# Mutating a minibinder against a HEPN AbiU2-like protein

The target is a HEPN AbiU2-like domain-containing protein from Gammaproteobacteria, possibly a single domain of it: MPLMPAPVIEKLKLMDSLTEERYVFYRLCAGDIQECVKSLEMLSDAVSDRMRVVLIKASIVSYARPFSGNESQYRDKGKWRLDKKYVPKEFCEVHKQAIEYRDKLIAHSDIPHRSPELLRGGPHFAIGHNAPLDEEYVEFSKVLFPASAALLKELWDLIISYEKESL

The starting binder has 69 residues: MSLLEKKEAARKLLDIASKKGNEKVMAAAISIFDDLYDPDYDGSEEAFKKFVEFVKENLDDPKVEEILD

Backbone model:
């Protein structure tokens, strides 16, 4: 699928190039937050606790992507980051937690090894001592959804504003 | 209703649903936004009508009729 609808691209040709790049960036950010919301919506259809946690982790990664520096066809990587100011104030703590979870997910790249020795009295190999428990992800998902919806509203306000000004 | 008016309506309904904690309507509003921006979408009128019906059935707020008029 094209990044933007063809009629929207036609309207954007009336913008200067900088305004066009900002509009496209906000559209990409909104797309990322929509991916987060879609992953969270699938939780009601999840057939297992494992699937549920996978969906929550995916939602966290998607939520954080706008704030990590986005590669642009028109700009250097990392030049386009969504300013934290667009996160509604009542969700600033949820935002901080989402970024922290994303950082922990990225930091856990080790391949698990099974070993008869346990760190605390069994044949289990403990991987990722600082990794959140599954229940922490589940509880976090409950606040991530309204935070994502609020952020999407802010992004849609920006996008609609650009569309009005280009007409 | 124009495409811009549908986008404005969905945005306003998302705000109302968020304030009420109505996650079903929040999800529906977010979904219709995706449809309204889909370049291959040729059924936006039907999808939007279904969205309106869903909102009227699931969001009890006098502003719903104001927004959708």

The site is helical. The target's Val37, Phe145, Ala149, Leu152, Trp156, Ile159 and Ile160 offer nonpolar surface, while Arg27, Gln34, Lys38, Glu41, Lys153, Asp157, Glu163 and Lys164 supply polar groups. The binder meets it with helix 1 (including positions 4 to 15) and helix 2 (including 23 to 37).

All structures and binding effects here come from computation, not measurement. Each design mutates the running best, initially the starting binder. Mutated positions are always the binder's.

## Isoleucine in place of Leu14, serine in place of Asp15

Both original residues rest against target Lys153. What happens when they change?

Result: The design scores far below the starting binder, and no reliable bound arrangement emerges. Both replacements have shorter reach, and serine drops a negative charge beside the lysine, so either may weaken this patch.

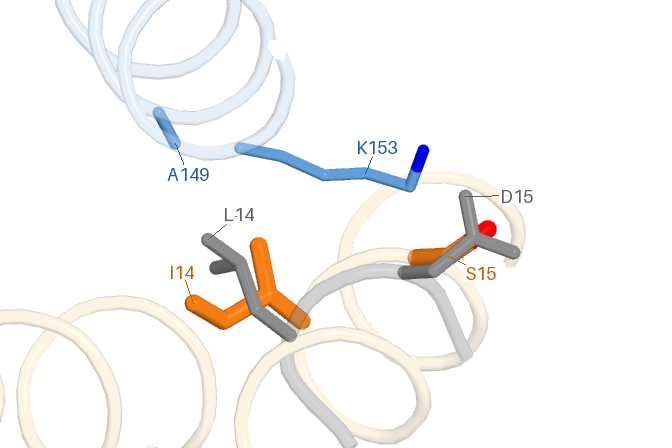
Isoleucine in place of Leu14 and serine in place of Asp15 near target Ala149 and Lys153, with old side chains gray, new ones orange and target residues blue. In every panel, a dashed line is a polar contact in that particular model; the text goes by what most predictions agree on, which may be fewer bonds.

## Asparagine in place of Asp15, tyrosine in place of Phe33

Asp15 touches target Lys153, and Phe33 lies against target Trp156 and Ile160. How do these close analogues fare?

Result: They are predicted to diminish binding sharply, again leaving the binder's placement uncertain. Losing the charge at 15 is one possible cause, though the added hydroxyl at 33 cannot be ruled out.

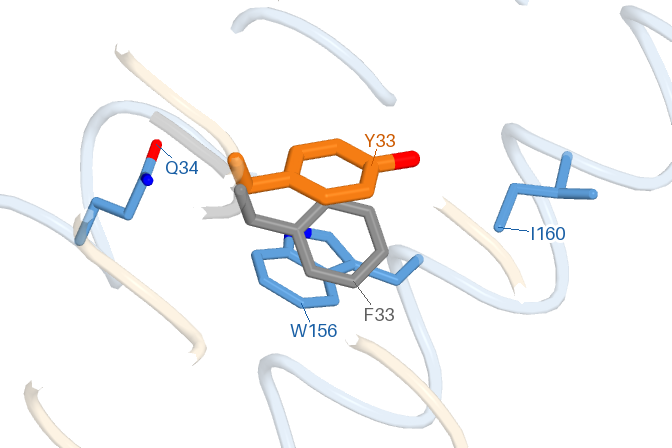
Tyrosine in place of Phe33, with target Gln34, Trp156 and Ile160.

## Asparagine in place of Glu23, leucine in place of Ile30

Glu23 touches target Phe145. Ile30 sits against target Gln34, Val37, Ala149 and Leu152. What does this pair do?

Result: It scores far below the running best. Asn23 still meets Phe145, but Leu30 stops packing against Gln34, despite keeping a backbone hydrogen bond, and binder Met26 loses target Pro146. Leucine's different branching may fit less well.

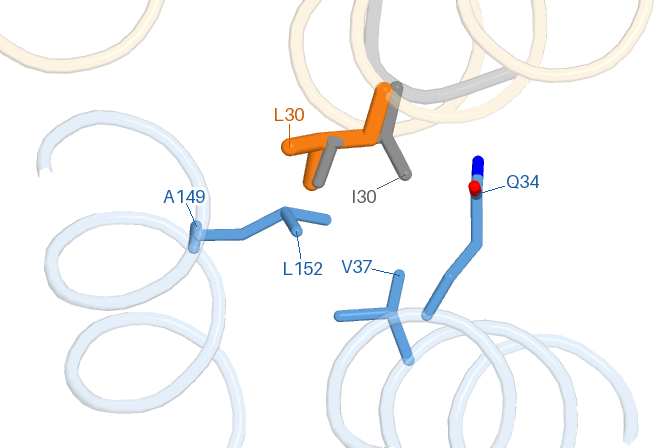
Leucine in place of Ile30, with target Gln34, Val37, Ala149 and Leu152.

## Isoleucine in place of Leu4, serine in place of Ala27

Leu4 leans on target Lys164, and Ala27 on target Glu41. Do these small changes matter?

Result: The design scores above the starting binder and becomes the running best. Ser27 hydrogen-bonds to Glu41, while Ile4 keeps Lys164 and binder Glu8 now packs there too. A hydroxyl suits a neighboring carboxylate, but either mutation could supply the gain.

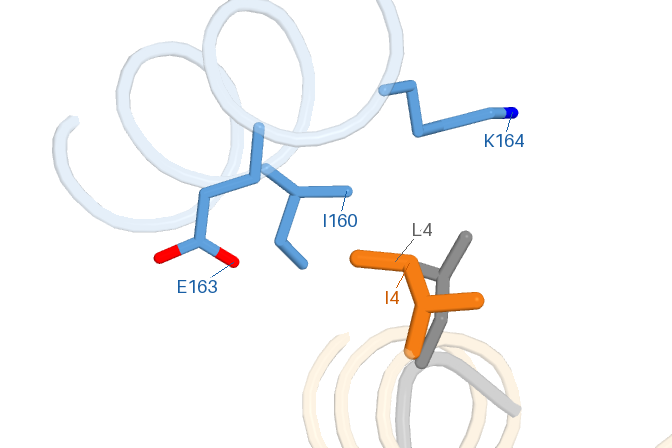
Isoleucine in place of Leu4, with target Ile160, Glu163 and Lys164.

## Phenylalanine in place of Met26, leucine in place of Phe33

Met26 covers target Phe145 and Pro146, while Phe33 covers target Trp156 and Ile160. What follows from moving the aromatic ring along helix 2?

Result: Predicted binding is greatly diminished, and the binder shifts. Phe26 moves to target Ala149 and Leu152, Leu33 keeps only Trp156, and helix 1 loses packing on target Ile160 and Lys164. Redistributing bulk probably unseats the helices.

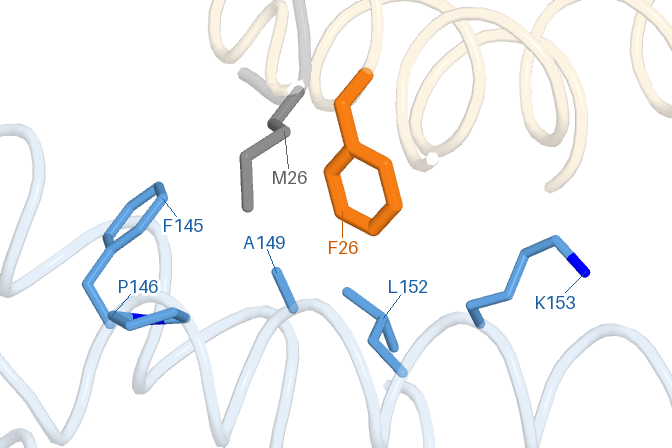
Phenylalanine in place of Met26, with target Phe145, Pro146, Ala149 and Leu152.

## Lysine in place of Arg11, glutamine in place of Leu14

Arg11 forms a salt bridge with target Asp157 and touches Trp156 and Ile160. Leu14 meets target Lys153 and Trp156. How does the design respond?

Result: It scores far below the running best. Lys11 keeps the salt bridge and Gln14 hydrogen-bonds to the backbone of target Ala149, but neither packs on Trp156. The new bond apparently cannot replace that cover.

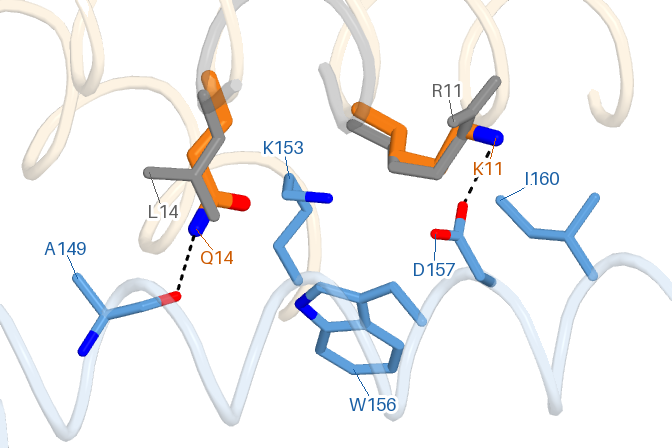
Lysine in place of Arg11 and glutamine in place of Leu14, with target Ala149, Lys153, Trp156 and Asp157.

## Glycine in place of Ile4, serine in place of Asp34

Ile4 contacts target Lys164, and Asp34 pairs with target Lys38. What do smaller residues do here?

Result: They are predicted to diminish binding greatly. Gly4 has no lasting contact, and Ser34 only grazes target Gln34. Lost packing and the lost salt bridge may both count, and glycine can also destabilize a helix.

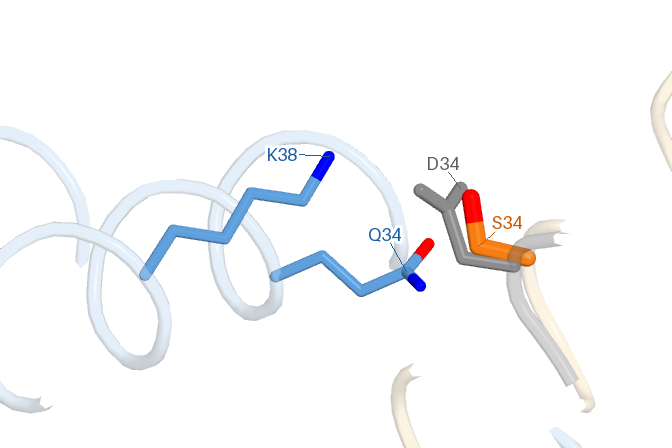
Serine in place of Asp34, with target Gln34 and Lys38.

## Glutamate in place of Ile4, serine in place of Asp34

Ile4 again starts against target Lys164, and Asp34 against target Lys38. What if serine at 34 comes with an acid at 4?

Result: This design also scores far below the running best. Glu4 lies near the like-charged target Glu163 rather than pairing with Lys164, and the Lys38 bridge is gone. Repulsion may compound that loss.

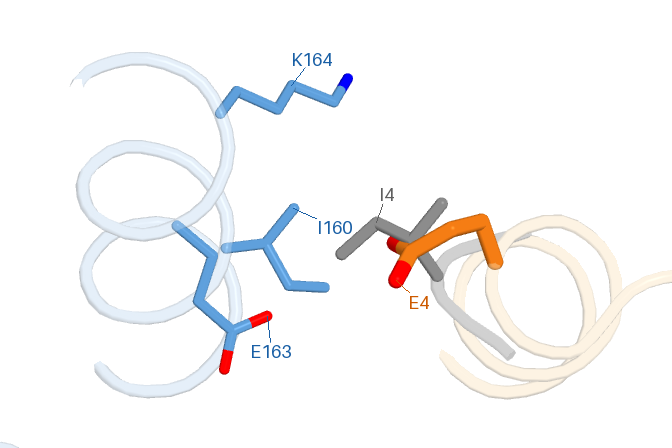
Glutamate in place of Ile4, with target Ile160, Glu163 and Lys164.

## Glutamate in place of Arg11, threonine in place of Ile30

Arg11 pairs with target Asp157, and Ile30 nestles among target Val37, Ala149, Leu152 and Trp156. What is the effect?

Result: Predicted binding is heavily diminished, and the binder docks differently. Glu11 meets target Ser48 and Met51, while Thr30 meets target Lys38 and Ser39. An acid facing Asp157 and a smaller, polar residue at 30 plausibly both disfavor the original site.

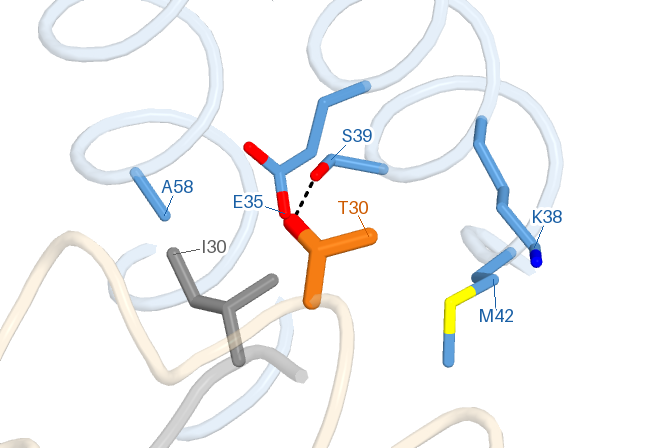
Threonine in place of Ile30, with target Lys38, Ser39 and Met42, and the old binder superimposed.

## Glutamate in place of Ile4, alanine in place of Ser27

Ile4 packs against target Lys164, and Ser27 hydrogen-bonds to target Glu41. How does this combination compare?

Result: It scores far below the running best. Ala27 touches Glu41 without the hydrogen bond. Glu4 again approaches target Glu163, and binder Lys7 and Glu8 come off target Ile160. Even with Asp34 intact, an acid at 4 looks unfavorable.

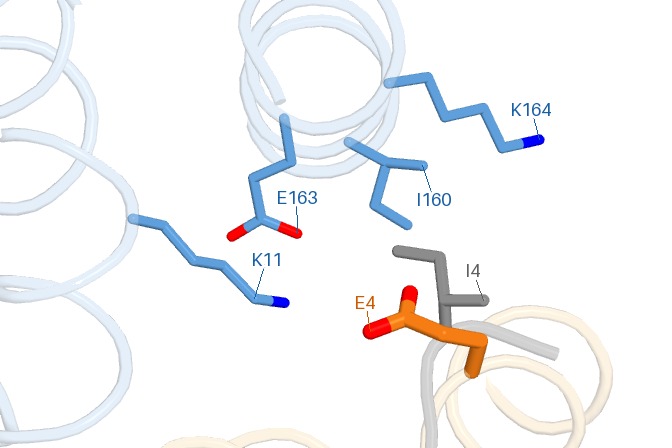
Glutamate in place of Ile4, with target Lys11, Ile160, Glu163 and Lys164.

## Glutamate in place of Asp15, glutamate in place of Tyr37

Asp15 touches target Lys153. Tyr37 contacts target Arg27 and Ile159 and hydrogen-bonds to target Glu163. What do two glutamates bring?

Result: They are predicted to boost binding, and the design becomes the running best. Glu37 forms a salt bridge and a backbone hydrogen bond with Arg27, perhaps outweighing its closeness to Glu163. Glu15 keeps Lys153, and binder Leu14 gains target Ala149. The two contributions cannot be separated.

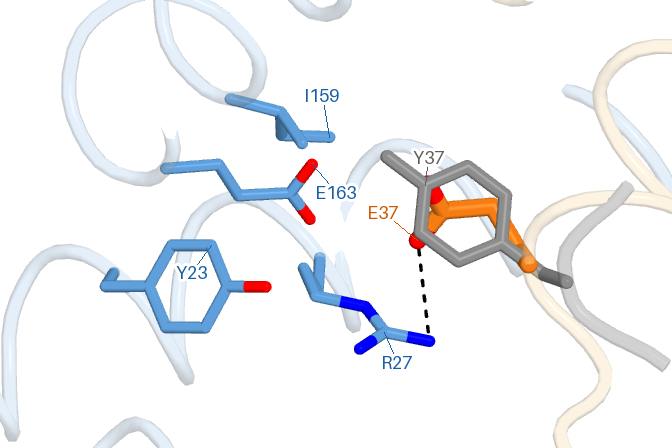
Glutamate in place of Tyr37, with target Arg27, Ile159 and Glu163.

## Methionine in place of Ile30, proline in place of Glu37

Ile30 contacts target Val37, Ala149, Leu152 and Trp156, and Glu37 pairs with target Arg27. Where do these mutations leave the design?

Result: It scores far below the running best. Met30 trades Ala149 for target Gln34, while Pro37 gives up Arg27 and touches target Pro5. Proline removes the charge and may also distort the end of helix 2.

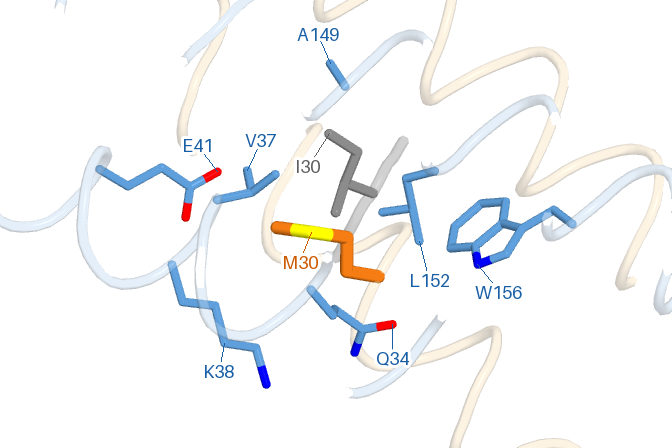
Methionine in place of Ile30, with target Gln34, Val37, Ala149, Leu152 and Trp156.

## Asparagine in place of Lys12, arginine in place of Glu23

Lys12 has no persistent target contact, and Glu23 rests on target Phe145. Does altering their charges make a difference?

Result: The design scores above the running best and takes its place. Asn12 stays out of the interface and Arg23 still touches Phe145, so the contacts do not explain the gain. Arginine can pair favorably with aromatic rings, which might contribute.

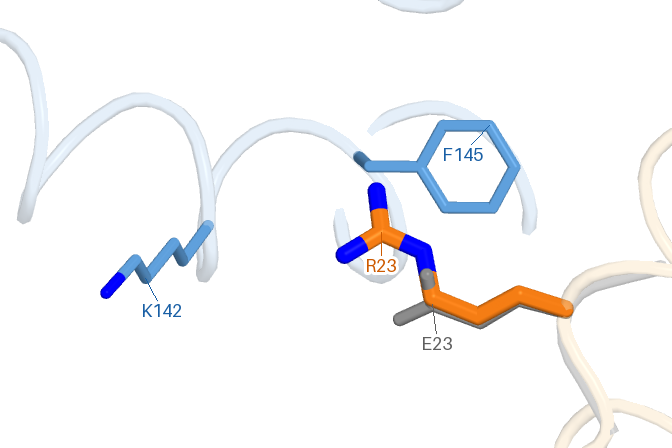
Arginine in place of Glu23, with target Lys142 and Phe145.

## Glycine in place of Ala10, glutamine in place of Arg23

Ala10 just brushes target Trp156, while Arg23 lies on target Phe145. What changes?

Result: The pair is predicted to diminish binding. Both contacts persist, though binder Glu8 stops packing on target Lys164. Glycine may loosen helix 1, or glutamine may suit the ring less well than arginine.

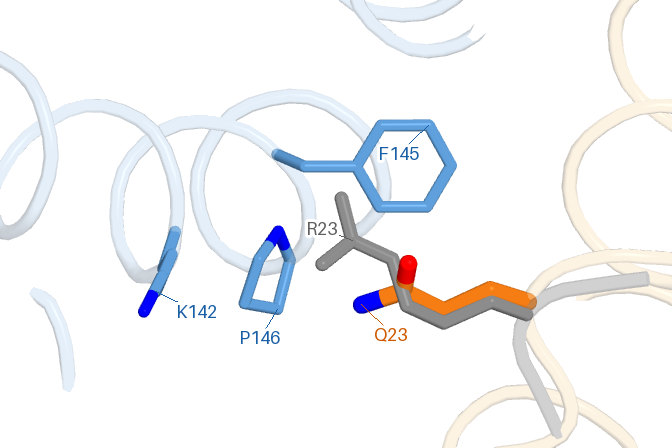
Glutamine in place of Arg23, with target Lys142, Phe145 and Pro146.

## Valine in place of Leu14, tryptophan in place of Phe33

Leu14 spans target Ala149, Lys153 and Trp156, and Phe33 meets target Trp156 and Ile160. What if one shrinks and the other grows?

Result: The design scores below the running best. Trp33 adds target Ile159, but Val14 keeps only Trp156, and binder Ile30 loses Ala149. The larger ring seemingly fails to make up for thinner packing around Ala149.

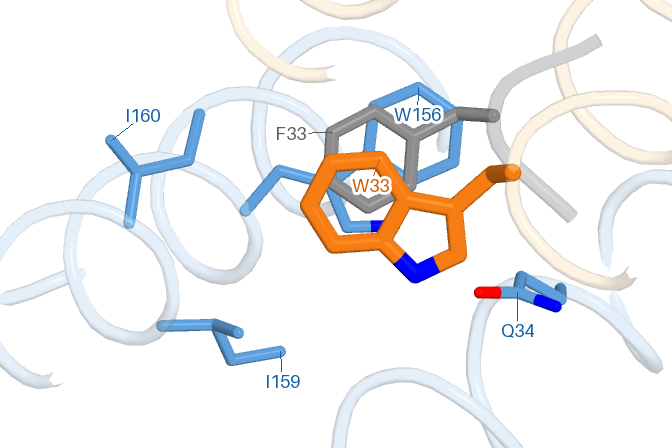
Tryptophan in place of Phe33, with target Trp156, Ile159 and Ile160.

## Leucine in place of Arg23, isoleucine in place of Phe33

Arg23 contacts target Phe145, and Phe33 contacts target Trp156 and Ile160. How do aliphatic replacements perform?

Result: Predicted binding is sharply diminished, with no dependable placement of the binder and so no contacts to interpret. As with leucine at 33 earlier, losing the ring may be costly, though losing Arg23 could matter too.

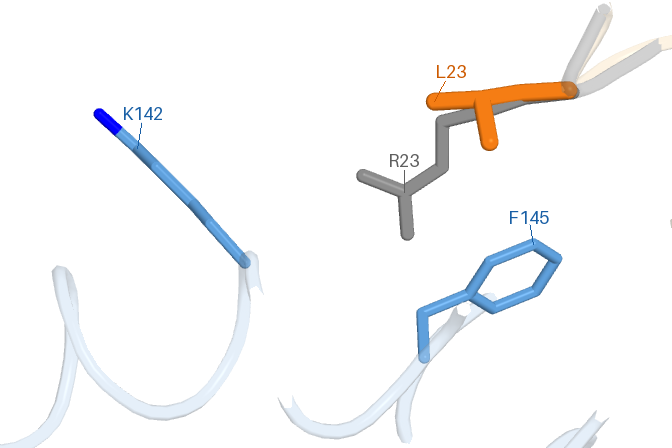
Leucine in place of Arg23, with target Lys142 and Phe145, and the variant superimposed on the earlier design.

## Alanine in place of Ser27, tyrosine in place of Phe33

Ser27 hydrogen-bonds to target Glu41, and Phe33 rests on target Trp156 and Ile160. What happens when one loses a hydroxyl and the other gains one?

Result: The design scores about level with the running best, which is retained. Ala27 still touches Glu41 and Tyr33 keeps only Trp156, while binder Arg23 gains a possibly compensating salt bridge to Glu41. This tolerance suggests that Glu4 and Asn15 were the larger problems in the earlier pairings, although the backgrounds differ.

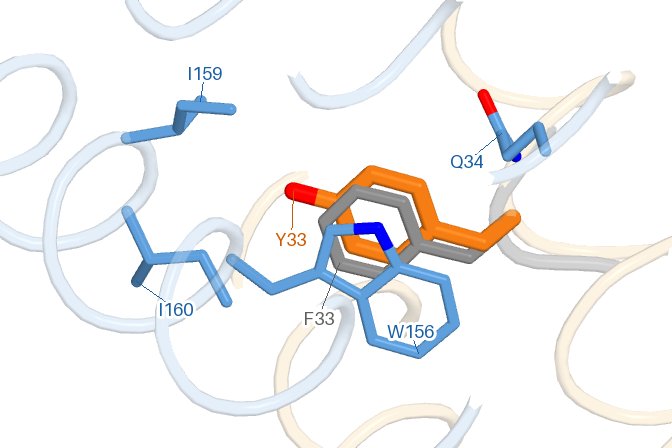
Tyrosine in place of Phe33, with target Gln34, Trp156, Ile159 and Ile160.

## Phenylalanine in place of Ala29, glutamine in place of Ile30

Ala29 scarcely reaches target Trp156, while Ile30 packs on it and on target Val37, Ala149 and Leu152. What does changing both neighbors do?

Result: The design scores far below the running best, and the binder shifts. Gln30 contacts only target Gln34, which Phe29 merely skims. A polar amide probably suits the nonpolar patch poorly, and the added bulk at 29 may interfere.

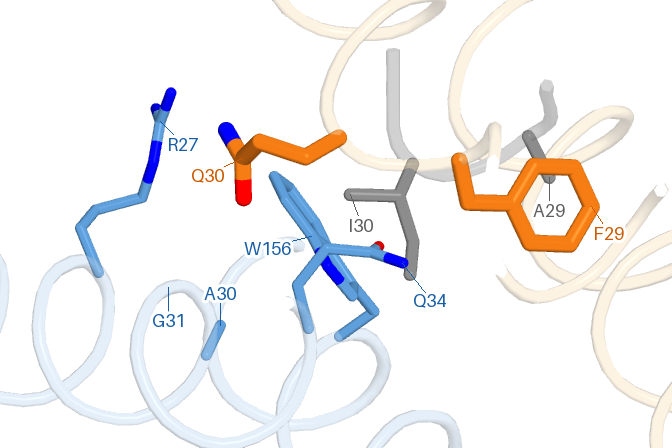
Glutamine in place of Ile30 and phenylalanine in place of Ala29, with target Arg27, Gln34 and Trp156, and the old binder superimposed.

## Alanine in place of Leu14, leucine in place of Ile30

Leu14 and Ile30 both touch target Ala149 and Trp156, and Ile30 also reaches target Val37 and Leu152. How do other nonpolar residues fare?

Result: They are predicted to diminish binding greatly. Ala14 touches only target Lys153, and Leu30 packs only on Ala149 and Leu152. Both leave Trp156, suggesting that size and shape matter as well as hydrophobicity.

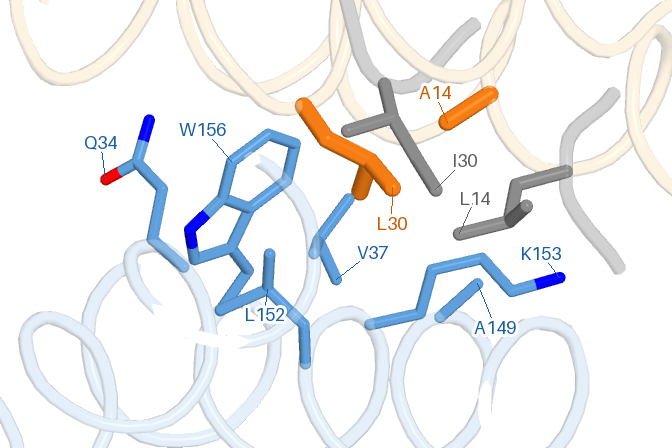
Leucine in place of Ile30 and alanine in place of Leu14, with target Val37, Ala149, Leu152 and Trp156.

## What the predictions favor

The best design overall carries Ile4, Asn12, Glu15, Arg23, Ser27 and Glu37. It scores far above the starting binder, with a confidently modelled interface.

Its sequence is: MSLIEKKEAARNLLEIASKKGNRKVMSAAISIFDDLEDPDYDGSEEAFKKFVEFVKENLDDPKVEEILD

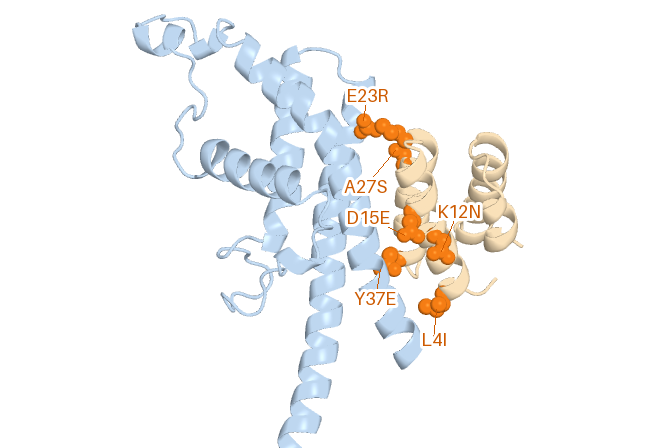
The final complex, with the target pale blue, the binder pale orange and side chains that differ from the start as orange spheres.

Because mutations come in pairs, single-position preferences are inferences. The predictions favor a nonpolar center of binder Leu14, Ile30 and an aromatic residue at 33, covering target Trp156 and its neighbors Val37, Ala149, Leu152 and Ile160. Every design that replaces Leu14 or Ile30 scores lower. Binder Met26 and Arg23 cover target Phe145, and Ile4 suits the spot beside target Lys164.

Around that center, they favor complementary charges: binder Lys7 with target Glu163, Glu8 with target Lys164, Arg11 with target Asp157, an acid at 15 near target Lys153, Asp34 with target Lys38, and Glu37 with target Arg27. Binder Ser27 offers target Glu41 a hydrogen bond, though it appears dispensable.

The predictions disfavor designs with acids at binder positions 4 or 11, smaller, polar or reshaped side chains at 14 or 30, aliphatic residues at 33, serine at 34, and glycine or proline in the contacting helices.